# Reshaping a minibinder for a GLPGLI family protein

We begin with an 83-residue minibinder that lays several strands and a helix against its target, a GLPGLI family protein from Flavobacteriaceae.

The target sequence: MKYLFSLATILLTMNILSAQDSIKTYKIESRTFEIEKKYQVNEISIKSNSTYINTLYKVYEKSQIANYKNLTPSIKENGTFRKKGDFYFLKPYNQNFEMGCYKITAKKMVYYYDWHDKIKKGAIFRRIKQ

The starting design: MEELIIGGFPVKVEDGRALIEAETDNPEMVFEVVLNNDGKVTIRTAYKPKSKKATYDEAAKIYQKALEIIKKFWPGKEIQTLI

Modelled complex:
């Protein structure tokens, strides 16, 4: 009886923690804006615990884009987010300002800049499978 | 907050951040800029080609102008650019 209740409590706790670990990942592929032609892949993962990871991979050849995850990231940024309506406001741990305002749906994560109440649309990230 | 025109681009700057609106004929680009607590400068870019003739070579020229503006506000800082 006692060990059965303890095991059930552990199993329920593990299930609750597992259900709270959902991650949605969005990606954009582009050429860099550097004079020398290079490519990049930018991944943003949004987690149910109100944290995010933003990862940039620099790719020297276009053929490497399909396997970008085998590369070492050139930038990795972590932080928290808050929601206001359909908008997500990202705050990197190493900054005093929120940077990055996004509208996030099941299929897309759309960058908006929001500076002194002027909002303009930017890059479109598309959902990928984990 | 200070509002300027530098190299033909509207620039809004305040302590620790800037916005550069490079609204050219093609492409349209916007740079959101923040000085991080670790002393690095982070740029997020919005790239919007207005026609099929837009090339990344034109975007690279605009980006270089934006970098020169950012380096005037924060000289000697390491710059990281995200999309």
């Amino acid at each position: 009886m006692k060990y059965l209740f303890s095991l059930a409590t552990i199993l329920l706790t593990m299930n609750i923690l597992s259900a709270q670990d959902s991650i949605k990942t969005y990606k954009i592929e582009s050429r860099t804006f550097e004079i020398e032609k290079k490519y990049q892949v930018n991944e943003i993962s949004i987690k149910s615990n109100s944290t995010y990871i933003n990862t940039l991979y620099k790719v020297y050849e276009k053929s490497q884009i399909a396997n970008y995850k085998n590369l070492t990231p050139s930038i990795k940024e972590n932080g928290t987010f808050r929601k206001k309506g359909d908008f997500y406001f990202l705050k990197p741990y190493n900054q005093n300002f929120e940077m990055g305002c996004y509208k996030i749906t099941a299929k897309k994560m759309v960058y908006y800049y929001d500076w002194h109440d002027k909002i303009k649309k930017g890059a479109i990230f598309r959902r990928i499978k984990q | 907050m200070e509002e300027l025109i530098i190299g033909g681009f509207p620039v809004k700057v305040e302590d620790g951040r800037a916005l550069i609106e490079a609204e050219t004929d093609n492409p349209e680009m916007v740079f959101e800029v923040v000085l991080n607590n670790d002393g690095k400068v982070t740029i997020r870019t919005a790239y919007k080609p207005k026609s099929k003739k837009a090339t990344y070579d034109e975007a690279a020229k605009i980006y270089q102008k934006a970098l020169e503006i950012i380096k005037k506000f924060w000289p000697g800082k390491e710059i990281q650019t995200l999309i």

The binder's third and fourth strands meet target Tyr113 and Trp115, and the loop after them joins target Asn94 backbone to backbone. Its fifth strand crosses target Met99 and Tyr111, its helix lies over target Phe33, and its tail reaches target Gln40 and Ile75.

However believable they look, all the structures and binding effects here are computed, and none is measured. We compare each variant with the parent sequence, meaning the best design so far.

## The loop beside target Asn94

We first try p.Asn37Tyr, and it ranks higher. Like asparagine, the tyrosine keeps the backbone link to target Asn94 and a hydrogen bond to target Asn96. It also lies against target Gln95 and Asn96 and bonds to the Gln95 backbone. The broad ring probably helps by covering more of this loop, although contacts also shift around target His116. This becomes the parent sequence.

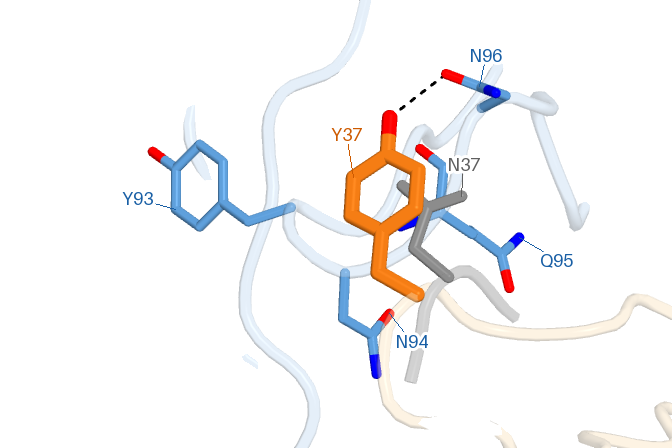
Here p.Asn37Tyr sits beside target Asn94, Gln95 and Asn96, with the old side chain gray, the new one orange and target residues blue. Only one of the repeated predictions is pictured each time, with dashes for its possible hydrogen bonds; some don't hold up in repeat predictions, and the text doesn't count them.

With p.Tyr37Ser at the same position, predicted affinity falls. Serine still bonds to the backbone of target Asn94 but gives up Gln95 and Asn96, presumably because it is too short to span them. Tyrosine stays.

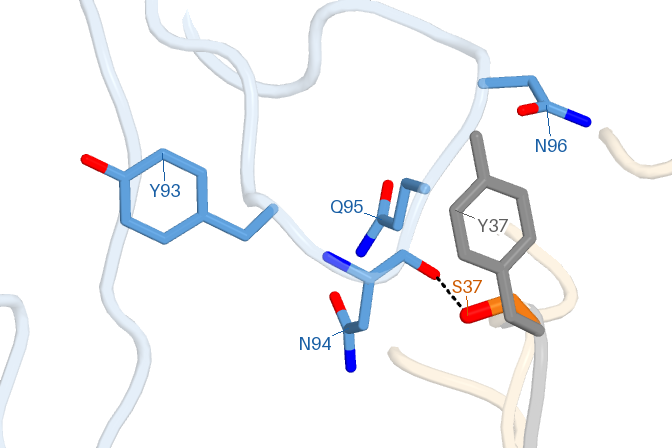
The change p.Tyr37Ser is shown with target residues Tyr93 through Asn96.

## The helix and the middle of the sheet

In the helix, p.Ala60Ser ranks about level with the parent sequence. Alanine rests against target Ile35, whereas serine hydrogen-bonds to the backbone of target Phe33. The exchange looks even, and we do not take it forward here.

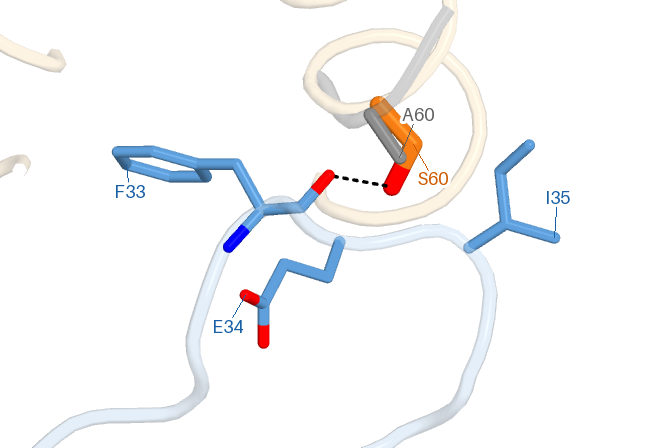
This view places p.Ala60Ser by target Phe33, Glu34 and Ile35.

Next come p.Glu32Ala, p.Thr45Gln, p.Tyr56Asp and p.Ile83Pro together, and the variant ranks far lower. In the parent sequence, binder Glu32 bonds to target Tyr111, binder Thr45 and Tyr56 contact target Phe33, and binder Ile83 meets target Gln40. The variant cannot be placed reliably, so we have no new contacts to read and cannot single out a cause.

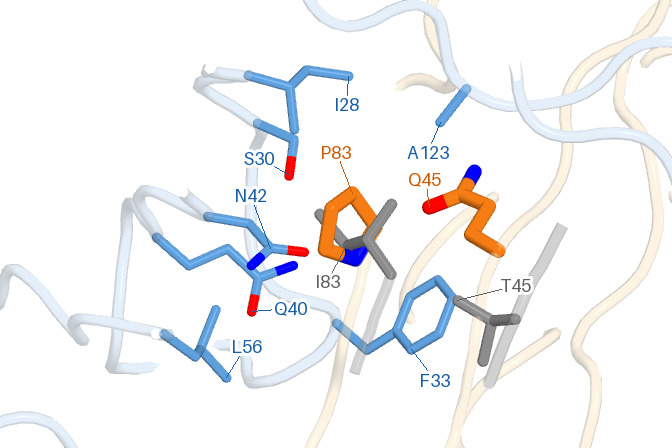
The changes p.Ile83Pro and p.Thr45Gln appear with target Phe33, Gln40, Asn42 and Leu56.

The change p.Val34Gln, on the fourth strand, is disfavored by the calculation. Valine fits against target Gln95, Phe97 and Met99. Glutamine adds a hydrogen bond to Gln95 but loses Phe97. A longer, polar side chain may suit this partly oily patch poorly.

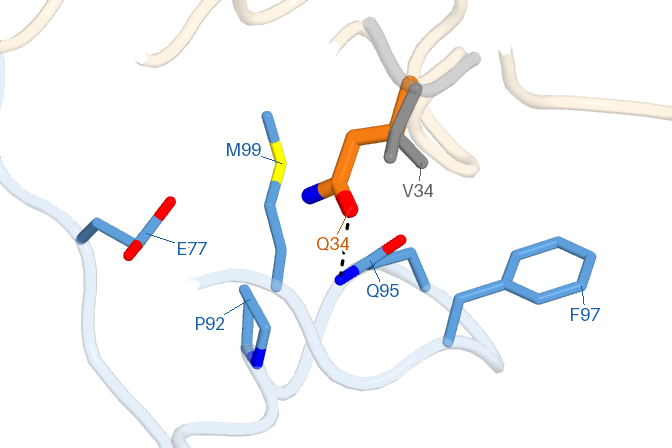
Target Gln95, Phe97 and Met99 surround p.Val34Gln.

Combining p.Val34Ala, p.Arg44Lys, p.Ala60Ser and p.Ile83Pro gives a variant that comes out ahead in the prediction. Alanine only grazes the patch that valine filled. Lysine keeps arginine's contacts with target Met99, Tyr102 and Tyr111 but drops the salt bridge to target Glu77. Serine again bonds to the backbone of target Phe33, and proline extends the tail's contact from target Gln40 to Asn42 and Leu56. That wider fit might help, but no change is isolated here. All four enter the parent sequence.

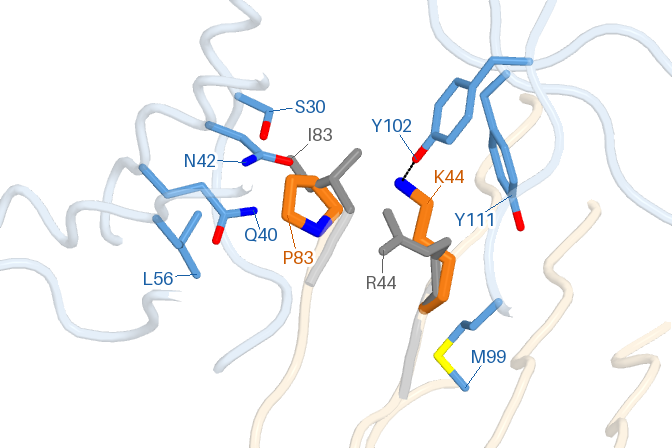
We see p.Arg44Lys and p.Ile83Pro with target Gln40, Asn42, Leu56, Met99, Tyr102 and Tyr111.

## Around target Phe33 and Tyr111

Taken alone, p.Tyr56Asp makes predicted affinity fall sharply. The tyrosine ring lies against target Arg31 and Phe33, while aspartate leaves only a backbone hydrogen bond to target Lys37. An aromatic ring can nestle against both arginine and phenylalanine, and a short acid apparently cannot replace it. This change could also account for the poor ranking of the earlier combination containing it.

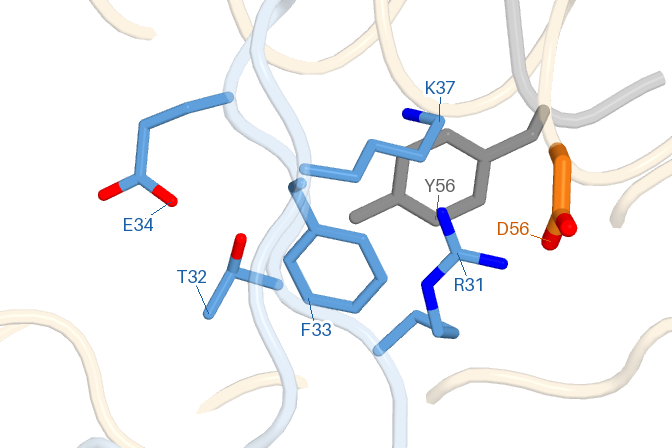
The change p.Tyr56Asp is drawn near target Arg31, Phe33 and Lys37.

The variant with p.Tyr47Ser, p.Tyr56Leu, p.Tyr63Ala and p.Leu82Met comes out far behind in the prediction. All three binder tyrosines contact target Phe33 in the parent sequence, and binder Leu82 contacts target Leu56 and Ile75. No trustworthy arrangement emerges for the variant. Stripping the aromatic cover from Phe33 is a likely reason, though we cannot divide the effect among the changes.

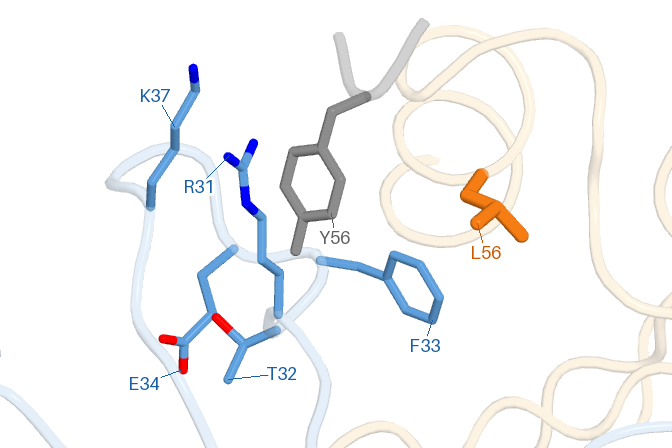
With the variant laid onto the earlier design's pose, p.Tyr56Leu appears beside target Arg31 and Phe33.

Now take p.Glu32Arg, p.Lys44Ser, p.Ala46Leu and p.Ser60Gly, which together rank much worse. The replaced glutamate, lysine and serine hydrogen-bond to target Tyr111, Tyr102 and the Phe33 backbone, respectively, and the alanine sits against target Tyr113. Again the variant's placement is too uncertain to interpret. A reversed charge, lost bonds or crowding could each contribute.

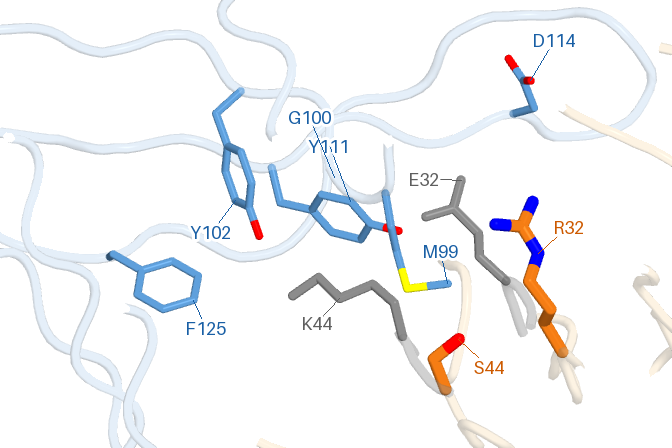
The changes p.Glu32Arg and p.Lys44Ser are shown near target Met99, Tyr102 and Tyr111, with the variant superimposed on the earlier design's pose.

## The edges of the interface

For p.Tyr37Glu, p.Thr45Gln and p.Thr81Val together, predicted affinity falls steeply. Glutamate retains much of tyrosine's contact with the target loop but loses the bonds to the backbone of Gln95 and Asn96. Glutamine sits more fully against target Phe33 than threonine does, and position 81 remains marginal. Binder Glu21 also loses its bonds to target His116. Losing the ring may matter, but these shifts do not clearly explain so large a drop.

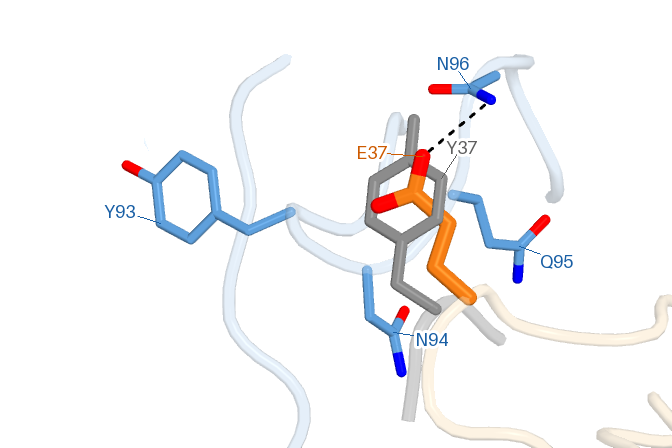
Here p.Tyr37Glu lies beside target Asn94, Gln95 and Asn96.

The calculation disfavors the combination of p.Gly16Gln, p.Gln64Tyr and p.Gln80Met. Position 16 still only brushes target Phe97, and position 80 still meets target Ile75. The tyrosine keeps target Ile35, bonds to its backbone and adds target Glu34. Elsewhere, however, binder Lys12 and Glu21 lose polar links to target Asp117 and His116, which may outweigh the local gain.

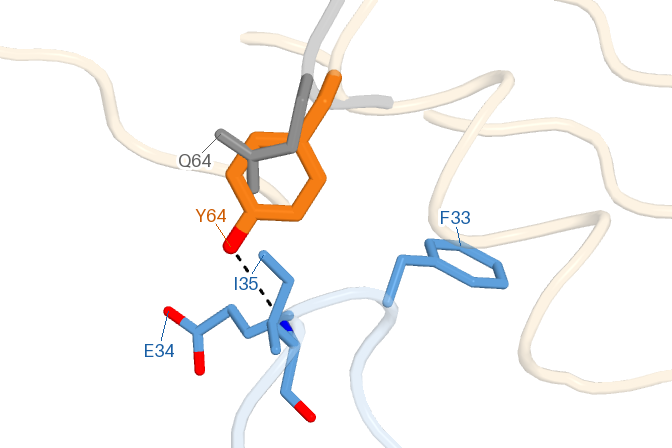
The change p.Gln64Tyr is pictured with target Phe33, Glu34 and Ile35.

A variant carrying p.Gln64Asn, p.Gln80Leu and p.Pro83Gly ranks far lower. The shorter asparagine scarcely reaches target Ile35, while leucine preserves the contact with target Ile75. Glycine gives up proline's fit against target Gln40, Asn42 and Leu56. An emptier, more flexible tail is a plausible cause, though it is not tested alone.

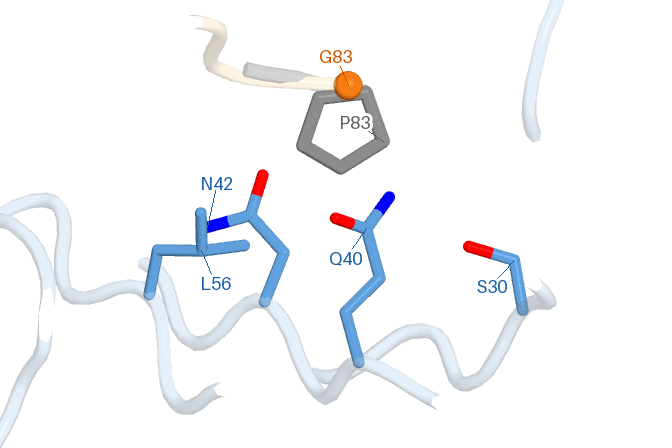
This close-up shows p.Pro83Gly by target Gln40, Asn42 and Leu56.

## The strands facing target Tyr111 to His116

With p.Val30Leu, p.Asn36Thr and p.Ala59Glu, the design is strongly disfavored by the calculation. Leucine meets target Tyr113 and Trp115 just as valine does, and threonine loses asparagine's bond to target Gln95. Glutamate stays against target Phe33 and gains a salt bridge to target Arg31. Polar links to target Tyr113, His116 and Asp117 disappear elsewhere, so the binder may be seated less well despite the new bridge.

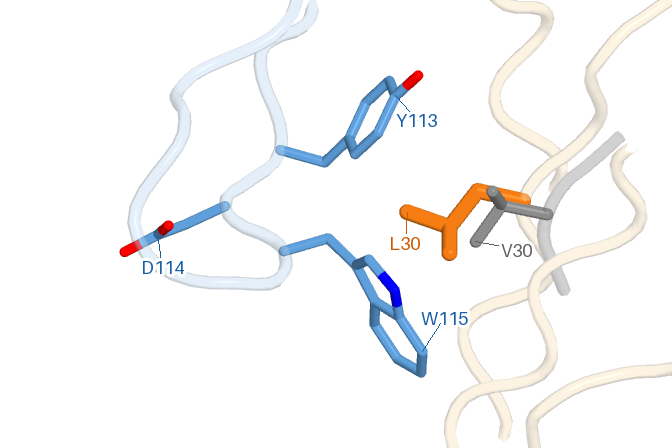
Target Tyr113, Asp114 and Trp115 are drawn around p.Val30Leu.

On its own, p.Glu32Lys ranks much worse. Glutamate accepts a hydrogen bond from target Tyr111. Lysine cannot accept one and instead lies against target Met99, which binder Lys44 no longer contacts. The lost bond, and perhaps repulsion between the two lysines, would explain this. It also fits the earlier combinations with alanine or arginine here.

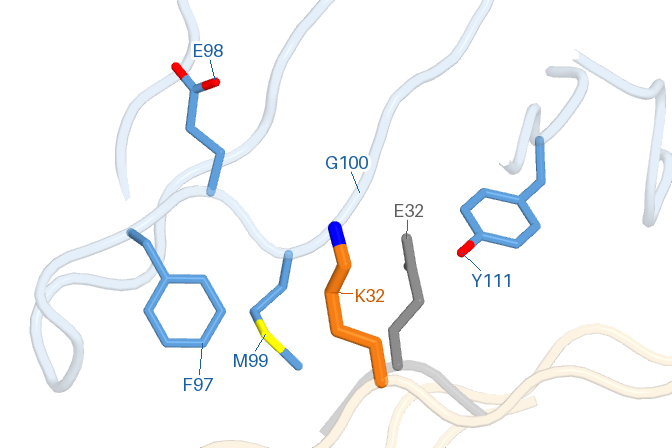
The change p.Glu32Lys sits near target Met99 and Tyr111.

We turn to p.Glu21Tyr, p.Ala22Gly and p.Thr45Gln, and predicted affinity rises. The tyrosine keeps glutamate's contact with target Trp115 and His116, including the bond to the His116 backbone. It trades the bond to that histidine's side chain for one to target Asp114, against which it also rests. Position 22 only skims Trp115 either way, and glutamine settles against target Phe33. The ring is an appealing explanation, but credit belongs to the group, and all three join the parent sequence.

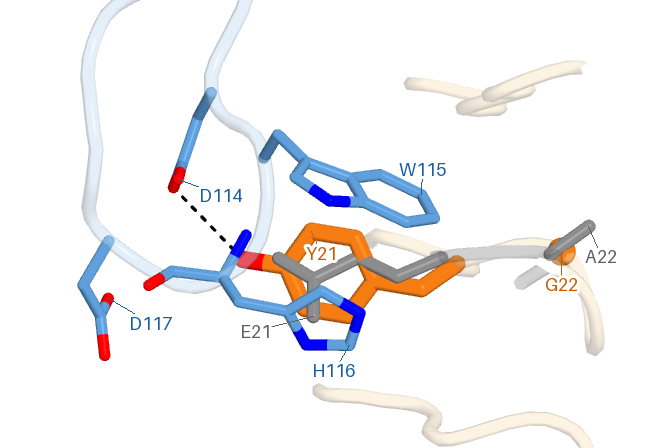
Here p.Glu21Tyr and p.Ala22Gly face target Asp114, Trp115 and His116.

Put p.Gly16Leu, p.Glu32Ala, p.Tyr37Asn and p.Leu82Phe together, and the variant comes out far behind in the prediction. Leucine finds no lasting contact, while phenylalanine broadens the tail's reach to target Leu56 and Glu77. Alanine loses the bond to target Tyr111, and asparagine covers less of the target loop than tyrosine. Both losses echo the single changes at those positions and probably contribute.

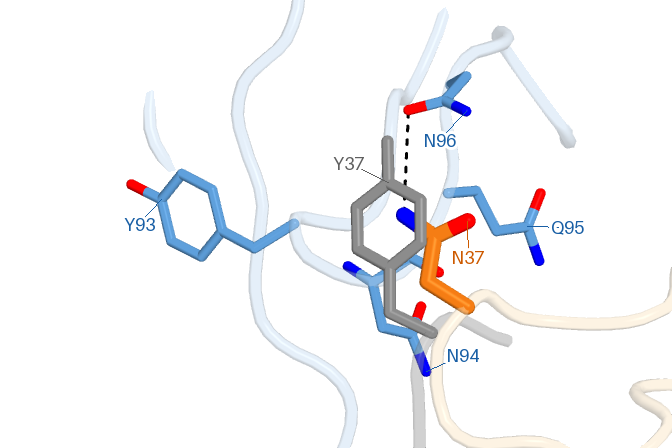
The change p.Tyr37Asn is shown alongside target Asn94, Gln95 and Asn96.

The single change p.Met29Ser ranks lower. Methionine reaches target Phe33, whereas serine leaves it and just brushes target Trp115. The long, nonpolar side chain seems to help enclose the Phe33 ring, so methionine stays.

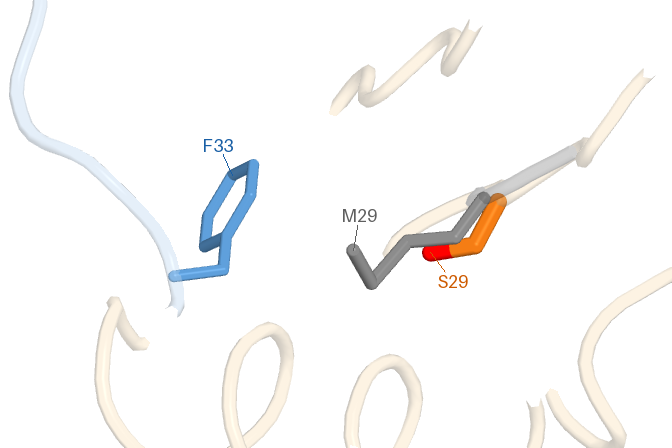
This view shows p.Met29Ser with target Phe33.

## The whole interface

The best design carries p.Glu21Tyr, p.Ala22Gly, p.Val34Ala, p.Asn37Tyr, p.Arg44Lys, p.Thr45Gln, p.Ala60Ser and p.Ile83Pro. It ranks far higher than the starting design, and its interface is predicted with confidence.

Its sequence: MEELIIGGFPVKVEDGRALIYGETDNPEMVFEVALNYDGKVTIKQAYKPKSKKATYDEASKIYQKALEIIKKFWPGKEIQTLP

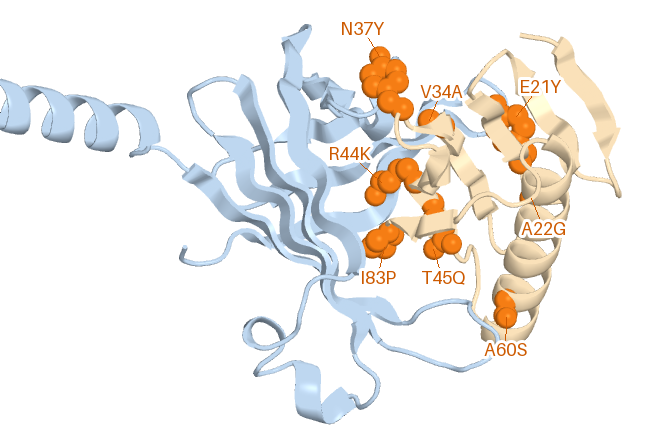
The final complex has the target in pale blue and the binder in pale orange, with side chains that differ from the start as orange spheres.

So what does this target want? The predictions favor enclosing target Phe33 with large aromatic and nonpolar side chains. Single changes support binder Tyr56 and Met29, with binder Tyr47 and Tyr63 completing the cover. They also favor glutamate at binder position 32, accepting a hydrogen bond from target Tyr111, and tyrosine at binder position 37, spread along target Asn94 to Asn96.

Other preferences rest on grouped changes and are less certain: binder Tyr21 against target Asp114 to His116, binder Lys44 across target Met99 and Tyr111, and binder Pro83 against target Gln40, Asn42 and Leu56. A small, nonpolar residue appears to suit binder position 34, while position 60 accepts alanine or serine.

The predictions argue against swapping binder Tyr56, Met29 or Tyr37 for short polar residues, putting a positive charge at position 32, or placing glutamine at 34. They give little reason to chase a new hydrogen bond or salt bridge if it costs the close fit already there.